# Side-chain substitutions in a nanobody against a Halomonas DUF302 protein

The target was a DUF302 domain-containing protein from Halomonas sp.

Target sequence: MSWLLEALREAVEAEGMFIVTEAGPTEAAANRGVVIPGNRVIGVFRNDYAVEILRLSVPAMVEAPIRFYVTENEDGSATPSWKTPSHVLAPYLEEGGDALAEIGHELDAVFDAIAHRAVERID

Starting nanobody, numbered sequentially along the chain: QVQLVESGGGSVQAGGSLRLSCAASGVTVSKYRIGWFRQAPGKQREFVAAIYNSAGSTYYADSVKGRFTITRDNAKNTMYLQMDSLKPEDTAVYYCNARPLGSFSPEYYYWGQGTQVTVSS

Predicted structure:
Amino acid sequence: MSWLLEALREAVEAEGMFIVTEAGPTEAAANRGVVIPGNRVIGVFRNDYAVEILRLSVPAMVEAPIRFYVTENEDGSATPSWKTPSHVLAPYLEEGGDALAEIGHELDAVFDAIAHRAVERID
Amino acid sequence: QVQLVESGGGSVQAGGSLRLSCAASGVTVSKYRIGWFRQAPGKQREFVAAIYNSAGSTYYADSVKGRFTITRDNAKNTMYLQMDSLKPEDTAVYYCNARPLGSFSPEYYYWGQGTQVTVSS
Repeated sequence: MSWLLEALREAVEAEGMFIVTEAGPTEAAANRGVVIPGNRVIGVFRNDYAVEILRLSVPAMVEAPIRFYVTENEDGSATPSWKTPSHVLAPYLEEGGDALAEIGHELDAVFDAIAHRAVERID
Repeated sequence: QVQLVESGGGSVQAGGSLRLSCAASGVTVSKYRIGWFRQAPGKQREFVAAIYNSAGSTYYADSVKGRFTITRDNAKNTMYLQMDSLKPEDTAVYYCNARPLGSFSPEYYYWGQGTQVTVSS
């Protein structure tokens, strides 16, 4: 679990993005005596994307930061998953048009590169 | 530095096909978005298609979706736009364009010199 999180942090930085939020229930549950598998949400963002999205659709900013999800498997390994940025932004395309859709697909490539880099570091 | 050279334009009858090429140099694929734009006489330049450096992700303007296909040959650092079922409204100068990822100021955009596509009815 912690090795994937470290690899993901390094991959986010290497791909020129920032981790701006991080949350998960596992430590809080453990503090009150409840054991659950590792579970972490990692918000990834960059201000120049934020400003451009905001110019195209103010409501779309509710979706920022776009997030990776890291879950612990039964064998102790970890799995990263995420909704693609293009999928996340799709509800706002009537307002944001092709420009917003392009940002979504550009970020798809960035998130995919982050995930592949992080996974390669684990094994 | 960055150079983009378009080719493959020409004249064709409505319903015909053309294949455009964009040869790029000085571009780091992981750091640039590369795509196609077009400009018809008296109109503003408009987005046509782009390909992104992941799993073959592509995006098309609604006006060309289903008729145009963008592909990339990384070994040749070249992108292609296959244009099928061409219509007179596709007549325009077609430009290849590159910008750094996350850059939205026009001063950071690199443009080719353009290639003319003319579709006769």

All structures and binding outcomes here were predicted by computer, and none was measured.

## T28I + G102L

In the starting nanobody, Thr28 of CDR1 had no stable contact with the target, while Gly102 of CDR3 made backbone hydrogen bonds to target Tyr49 and Glu106. The predicted effect of T28I + G102L was stronger binding, and this mutant became the best design so far.

Ile28 stayed out of contact. Leu102 made backbone hydrogen bonds to target Arg46 and Glu106 and packed against Glu106 and Leu107. Elsewhere, binder Phe104 picked up target Asp48, and binder Tyr59 lost its packing with target Glu102. The leucine plausibly filled space that glycine had left empty, although neither substitution was tested alone.

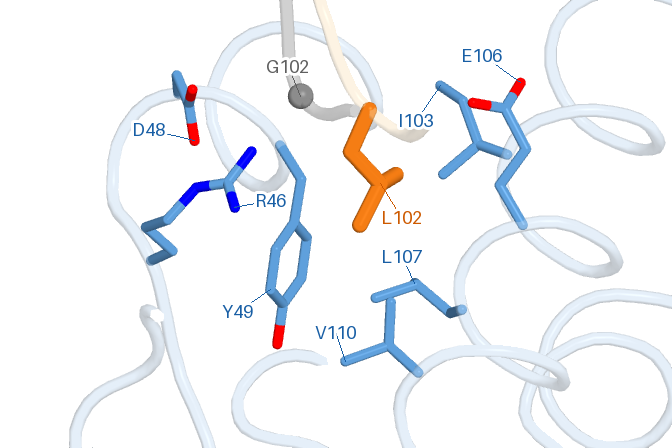
G102L, with the old residue in gray, the new one in orange, and target residues including Arg46, Glu106 and Leu107 in blue. Only one of the repeated predictions is pictured each time, with dashes for its possible hydrogen bonds; the discussion ignores those that don't recur across predictions.

## A50M

Ala50, in the binder's CDR2, only grazed target Glu102. With A50M, the prediction was that the nanobody bound far worse, so alanine stayed. The mutant could not be placed reliably on the target. There may simply have been too little room for methionine.

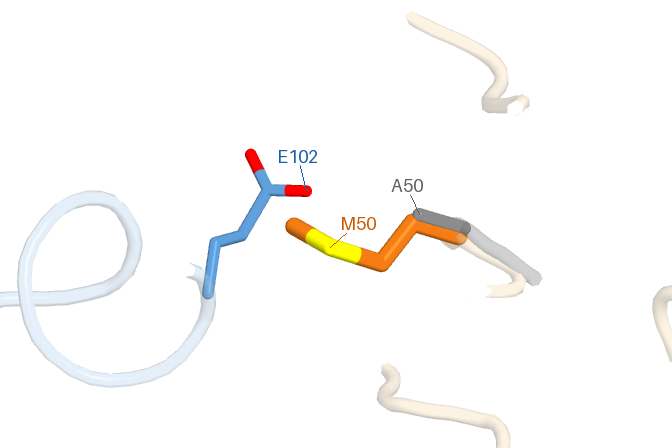
A50M beside target Glu102, overlaid on the earlier design's pose.

## Y32L

Tyr32, in CDR1, made no lasting contact with the target. The Y32L mutant was predicted to lose a great deal of affinity and was dropped. No dependable binding mode emerged, and the contacts did not explain the loss. The aromatic ring may have supported the nanobody's own loops.

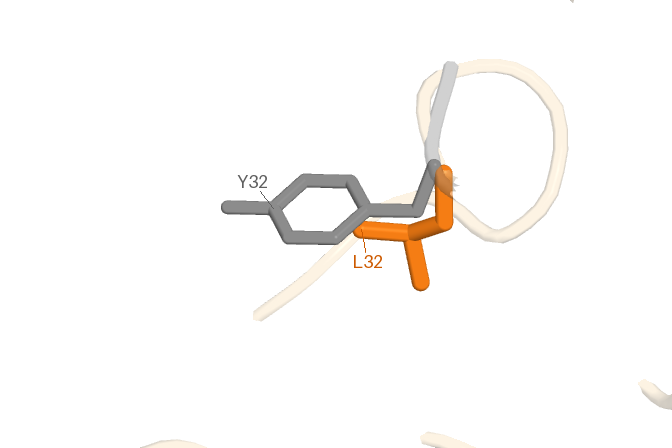
Y32L overlaid on the earlier pose, with no target residue near enough to draw.

## R99G + L101R

Both of these CDR3 residues engaged target Glu106, Arg99 through a salt bridge and Leu101 through packing. The expected effect of R99G + L101R was much weaker binding, and neither substitution was kept. The complex had no well-defined arrangement. An arginine two positions along apparently could not stand in for the original pair, and glycine may also have loosened the loop.

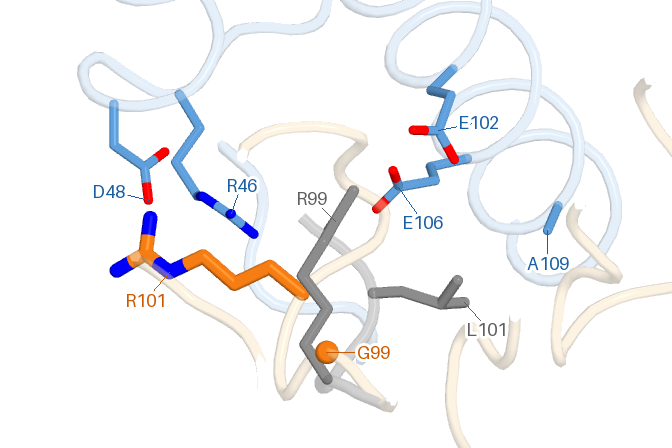
R99G + L101R on the earlier pose, near target Glu102, Glu106 and Ala109.

## Y52R + R99H

Binder Tyr52, in CDR2, hydrogen-bonded to target Glu102 and lay against Glu102, His105 and Glu106, while binder Arg99 paired with that same Glu106. For Y52R + R99H, the computed result was far poorer binding, and the mutant was set aside. Its position on the target was uncertain. Histidine, short and mostly neutral, would be a poor salt-bridge partner, and arginine lacks tyrosine's ring, so either change could have been responsible.

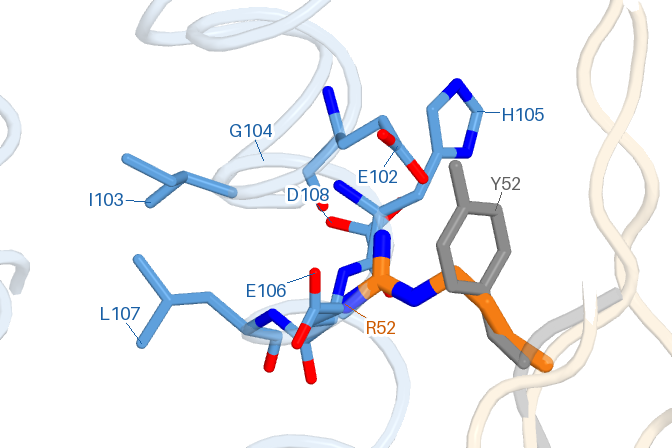
Y52R on the earlier pose, beside target Glu102, His105 and Glu106.

## L102Y + F104H

In CDR3, Leu102 contacted target Arg46, Glu106 and Leu107, and Phe104 nestled among target Asp48, Tyr49, Glu52 and Ile103. The L102Y + F104H mutant was expected to lose much of its affinity and went no further. No credible complex was obtained. Putting more polar rings at two hydrophobic packing positions probably spoiled the fit, though their effects could not be separated.

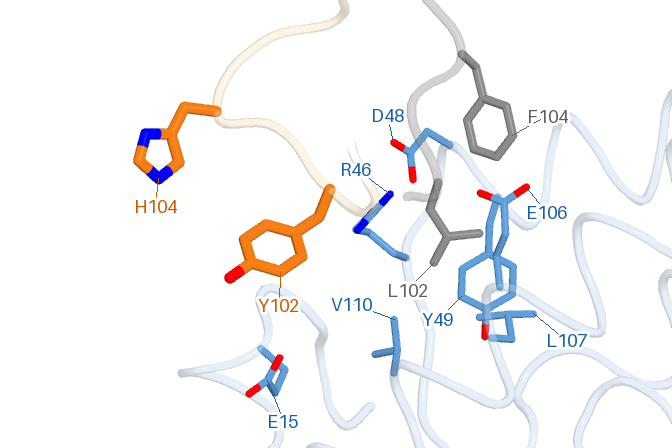
L102Y + F104H on the earlier pose, near target Arg46, Asp48, Tyr49 and Leu107.

## Y52L + F104Y

Binder Tyr52 lay along the target helix bearing Glu102, His105 and Glu106, and binder Phe104 sat in the patch around target Tyr49 and Ile103. The predicted consequence of Y52L + F104Y was much weaker binding, so both original residues remained. The mutant had no clear docking geometry. Leucine could not supply Tyr52's side-chain hydrogen bond, and the added hydroxyl at 104 may have been hard to accommodate.

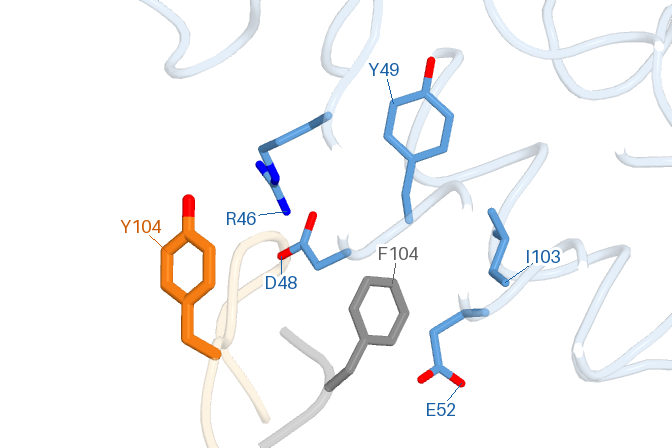
F104Y on the earlier pose, among target Asp48, Tyr49, Glu52 and Ile103.

## R33I + L101Y

Arg33 of CDR1 formed a salt bridge with target Glu102, and Leu101 of CDR3 leaned on target Glu106. Here the prediction for R33I + L101Y was that it bound far worse, and it was discarded. No new contacts could be assigned with confidence. Removing a positive charge opposite a glutamate was a plausible cause, but the bulkier ring at 101 could also have interfered.

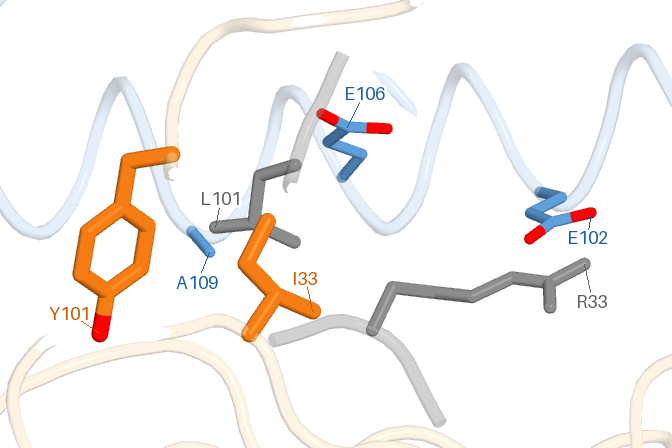
R33I + L101Y with target Glu102, Glu106 and Ala109.

## A50I + L102I

Binder Ala50 just brushed target Glu102, whereas binder Leu102 had backbone hydrogen bonds to target Arg46 and Glu106 and packed against Glu106 and Leu107. The A50I + L102I mutant was predicted to lose affinity heavily and was not retained. Its binding mode was unresolved. As with methionine, extra bulk at 50 may have crowded the interface, while branching close to the backbone at 102 may have strained the loop.

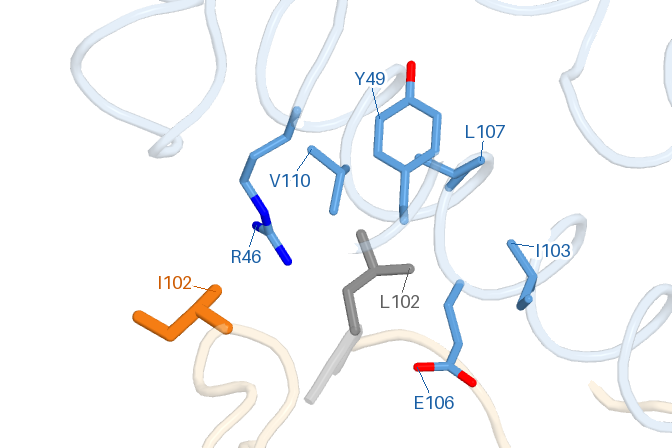
L102I on the earlier pose, near target Arg46, Glu106 and Leu107.

## F104Y

This time binder Phe104, which touched target Asp48, Tyr49, Glu52 and Ile103, was changed alone. The modelled effect of F104Y was a large weakening of binding, so phenylalanine stayed. There was no trustworthy structure to inspect, but the only difference was a hydroxyl, which perhaps clashed or was buried without a partner. This substitution could by itself have accounted for the Y52L + F104Y result, leaving the cost of Y52L unknown.

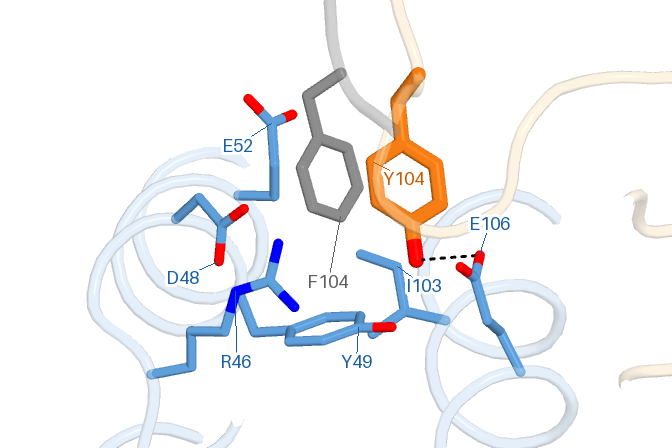
F104Y among target Asp48, Tyr49, Glu52 and Ile103.

## L102F

Binder Leu102 rested against target Glu106 and Leu107, with backbone hydrogen bonds to Arg46 and Glu106. As for L102F, it bound far worse in the prediction, and leucine was kept. The nanobody found no convincing placement. Since phenylalanine is also hydrophobic, size or shape was the likelier problem, which would fit the earlier tyrosine-containing mutant too.

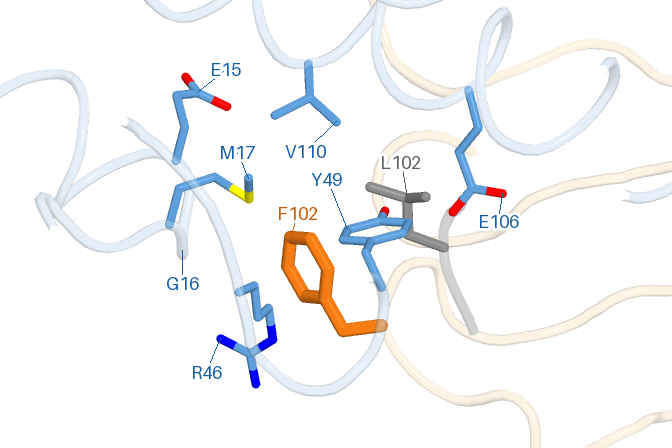
L102F with target Glu15, Met17, Arg46, Tyr49 and Val110.

## R99K + Y108D

In CDR3, Arg99 held the salt bridge to target Glu106, and Tyr108 had no persistent target contact. The R99K + Y108D mutant was predicted to gain affinity and became the best design so far, with T28I + G102L still in place.

Lys99 preserved the salt bridge, and Asp108 remained out of contact. Binder Leu102 gained packing against target Val110, while binder Asn53 lost its packing against target Ala109. Unlike the glycine and histidine tried at 99, lysine kept a full positive charge, which probably explained why it was tolerated. The gain itself could have come from either substitution, perhaps through a small shift of CDR3.

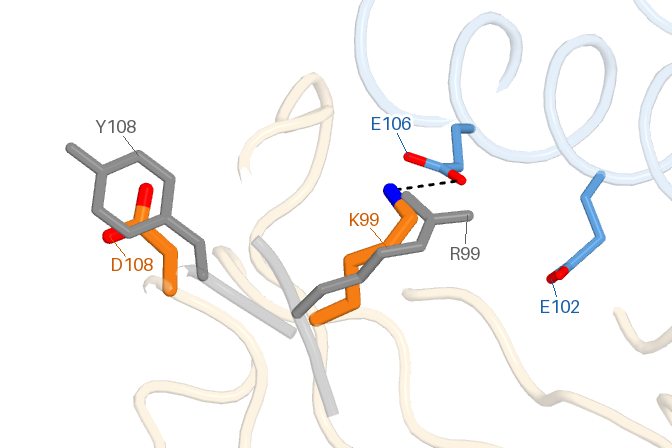
R99K + Y108D with target Glu102 and Glu106.

## Y52Q + L102M

Binder Tyr52 still hydrogen-bonded to target Glu102 and packed along its helix. Binder Leu102 kept its backbone hydrogen bonds and now lay against target Arg46, Leu107 and Val110. The modelled effect of Y52Q + L102M was far weaker binding, and the pair was dropped. No reliable interface emerged. Both replacements were more flexible and may have matched the surface less closely than the ring and branched chain had.

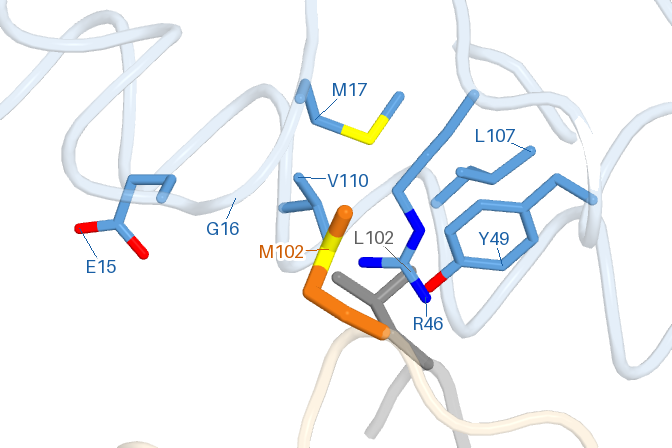
L102M near target Arg46, Tyr49, Leu107 and Val110.

## L102I

Next, binder Leu102, packed among target Arg46, Leu107 and Val110, was exchanged for its isomer with no other change. The computed answer for L102I was much poorer binding, so leucine again stayed. The mutant's orientation on the target was undetermined. With size and hydrophobicity essentially unchanged, the position of the branch seemed to matter, either for packing or for the backbone geometry behind the hydrogen bonds. The earlier A50I + L102I loss therefore could not be pinned on A50I.

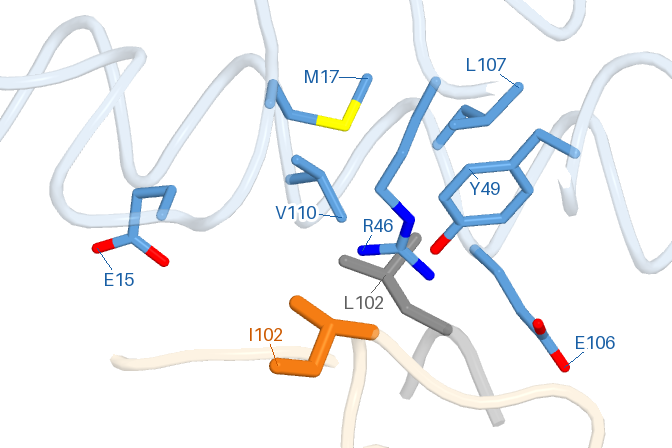
L102I with target Arg46, Glu106, Leu107 and Val110.

## T58I + Y59L

In CDR2, Thr58 lightly touched target His105, while Tyr59 hydrogen-bonded to target Asp98 and packed against Asp98, Ala101 and His105. The T58I + Y59L mutant was expected to suffer a large loss of affinity and was not carried forward.

Ile58 still only grazed target His105. Leu59 packed against target Ala101, Glu102 and His105 but no longer reached Asp98. Losing that hydrogen bond and the ring's reach was the most obvious explanation, though a contribution from T58I could not be excluded.

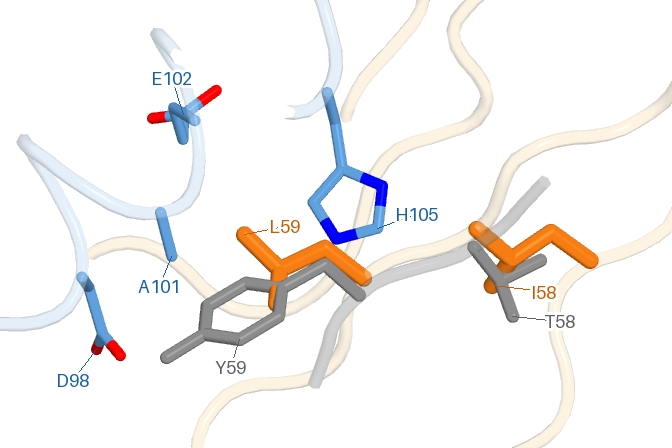
T58I + Y59L with target Asp98, Ala101, Glu102 and His105.

## Y52W + L101G

Binder Tyr52 contacted target Glu102, His105 and Glu106, and binder Leu101 also packed against Glu106. The predicted effect of Y52W + L101G was a steep fall in binding strength, and neither change was adopted. The complex could not be modelled with confidence. Tryptophan may have been too large or unable to reproduce the hydrogen bond to target Glu102, while glycine removed a packing side chain altogether.

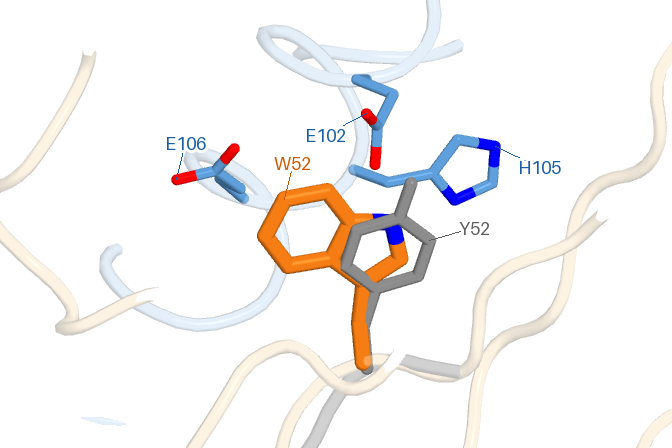
Y52W on the earlier pose, beside target Glu102, His105 and Glu106.

## N53G

Asn53, in the binder's CDR2, had no stable target contact in the best design so far. With N53G, the prediction was that the nanobody bound better, and the substitution was kept. Gly53 made only a glancing contact with target Ala109, too little to explain the gain. Removing the side chain may have relieved crowding or allowed a more comfortable turn next to binder Tyr52.

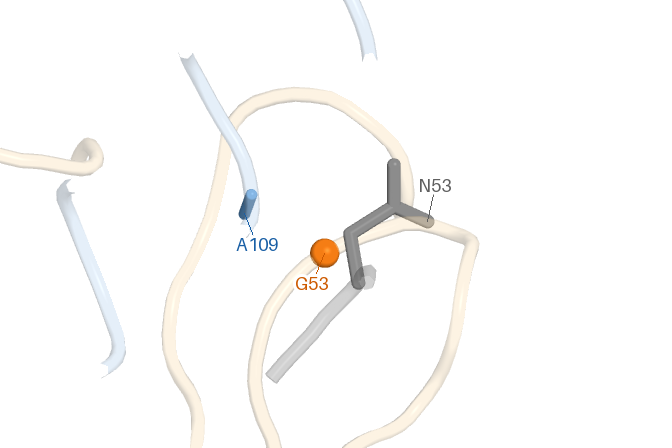
N53G beside target Ala109.

## The final design and what the target favored

The best design overall carried T28I + N53G + R99K + G102L + Y108D. It was predicted to bind far better than the starting nanobody, and its interface was modelled with confidence.

Final sequence: QVQLVESGGGSVQAGGSLRLSCAASGVIVSKYRIGWFRQAPGKQREFVAAIYGSAGSTYYADSVKGRFTITRDNAKNTMYLQMDSLKPEDTAVYYCNAKPLLSFSPEDYYWGQGTQVTVSS

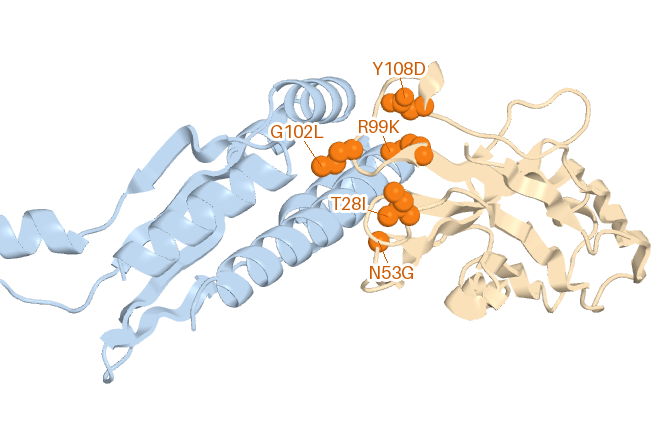
The whole final complex, with the target in pale blue, the binder in pale orange and side chains that differ from the start as orange spheres.

The predictions favored a binder that met the target's acidic helix with positive charges and tyrosines. Binder Arg33 and Lys99 paired with target Glu102 and Glu106, respectively. Binder Tyr52 and Tyr59 combined ring packing with hydrogen bonds to target Glu102 and Asp98, and framework Phe47 lay against those same two acids. In the final complex, binder Lys31 also formed a salt bridge with target Glu15, although it sat near the like charge of target Arg117.

In CDR3, the predictions favored hydrophobic side chains of particular shapes. Binder Leu101 covered target Glu106, Ala109 and Val110. Binder Leu102 packed against target Tyr49, Glu106, Leu107 and Val110 while keeping its backbone hydrogen bonds, and binder Phe104 fitted among target Asp48, Tyr49, Glu52 and Ile103. In CDR2, small residues were preferred at 50 and 53.

The clearest things to avoid, each predicted to be very costly alone, were isoleucine or phenylalanine at binder position 102, tyrosine at 104, methionine at 50 and leucine at 32, even though Tyr32 had no stable target contact. Mutants that removed the charge at 33 or 99, or replaced Tyr52, Tyr59 or Leu101, were also strongly disfavored, but each carried a second substitution, so the case for those individual residues was less certain.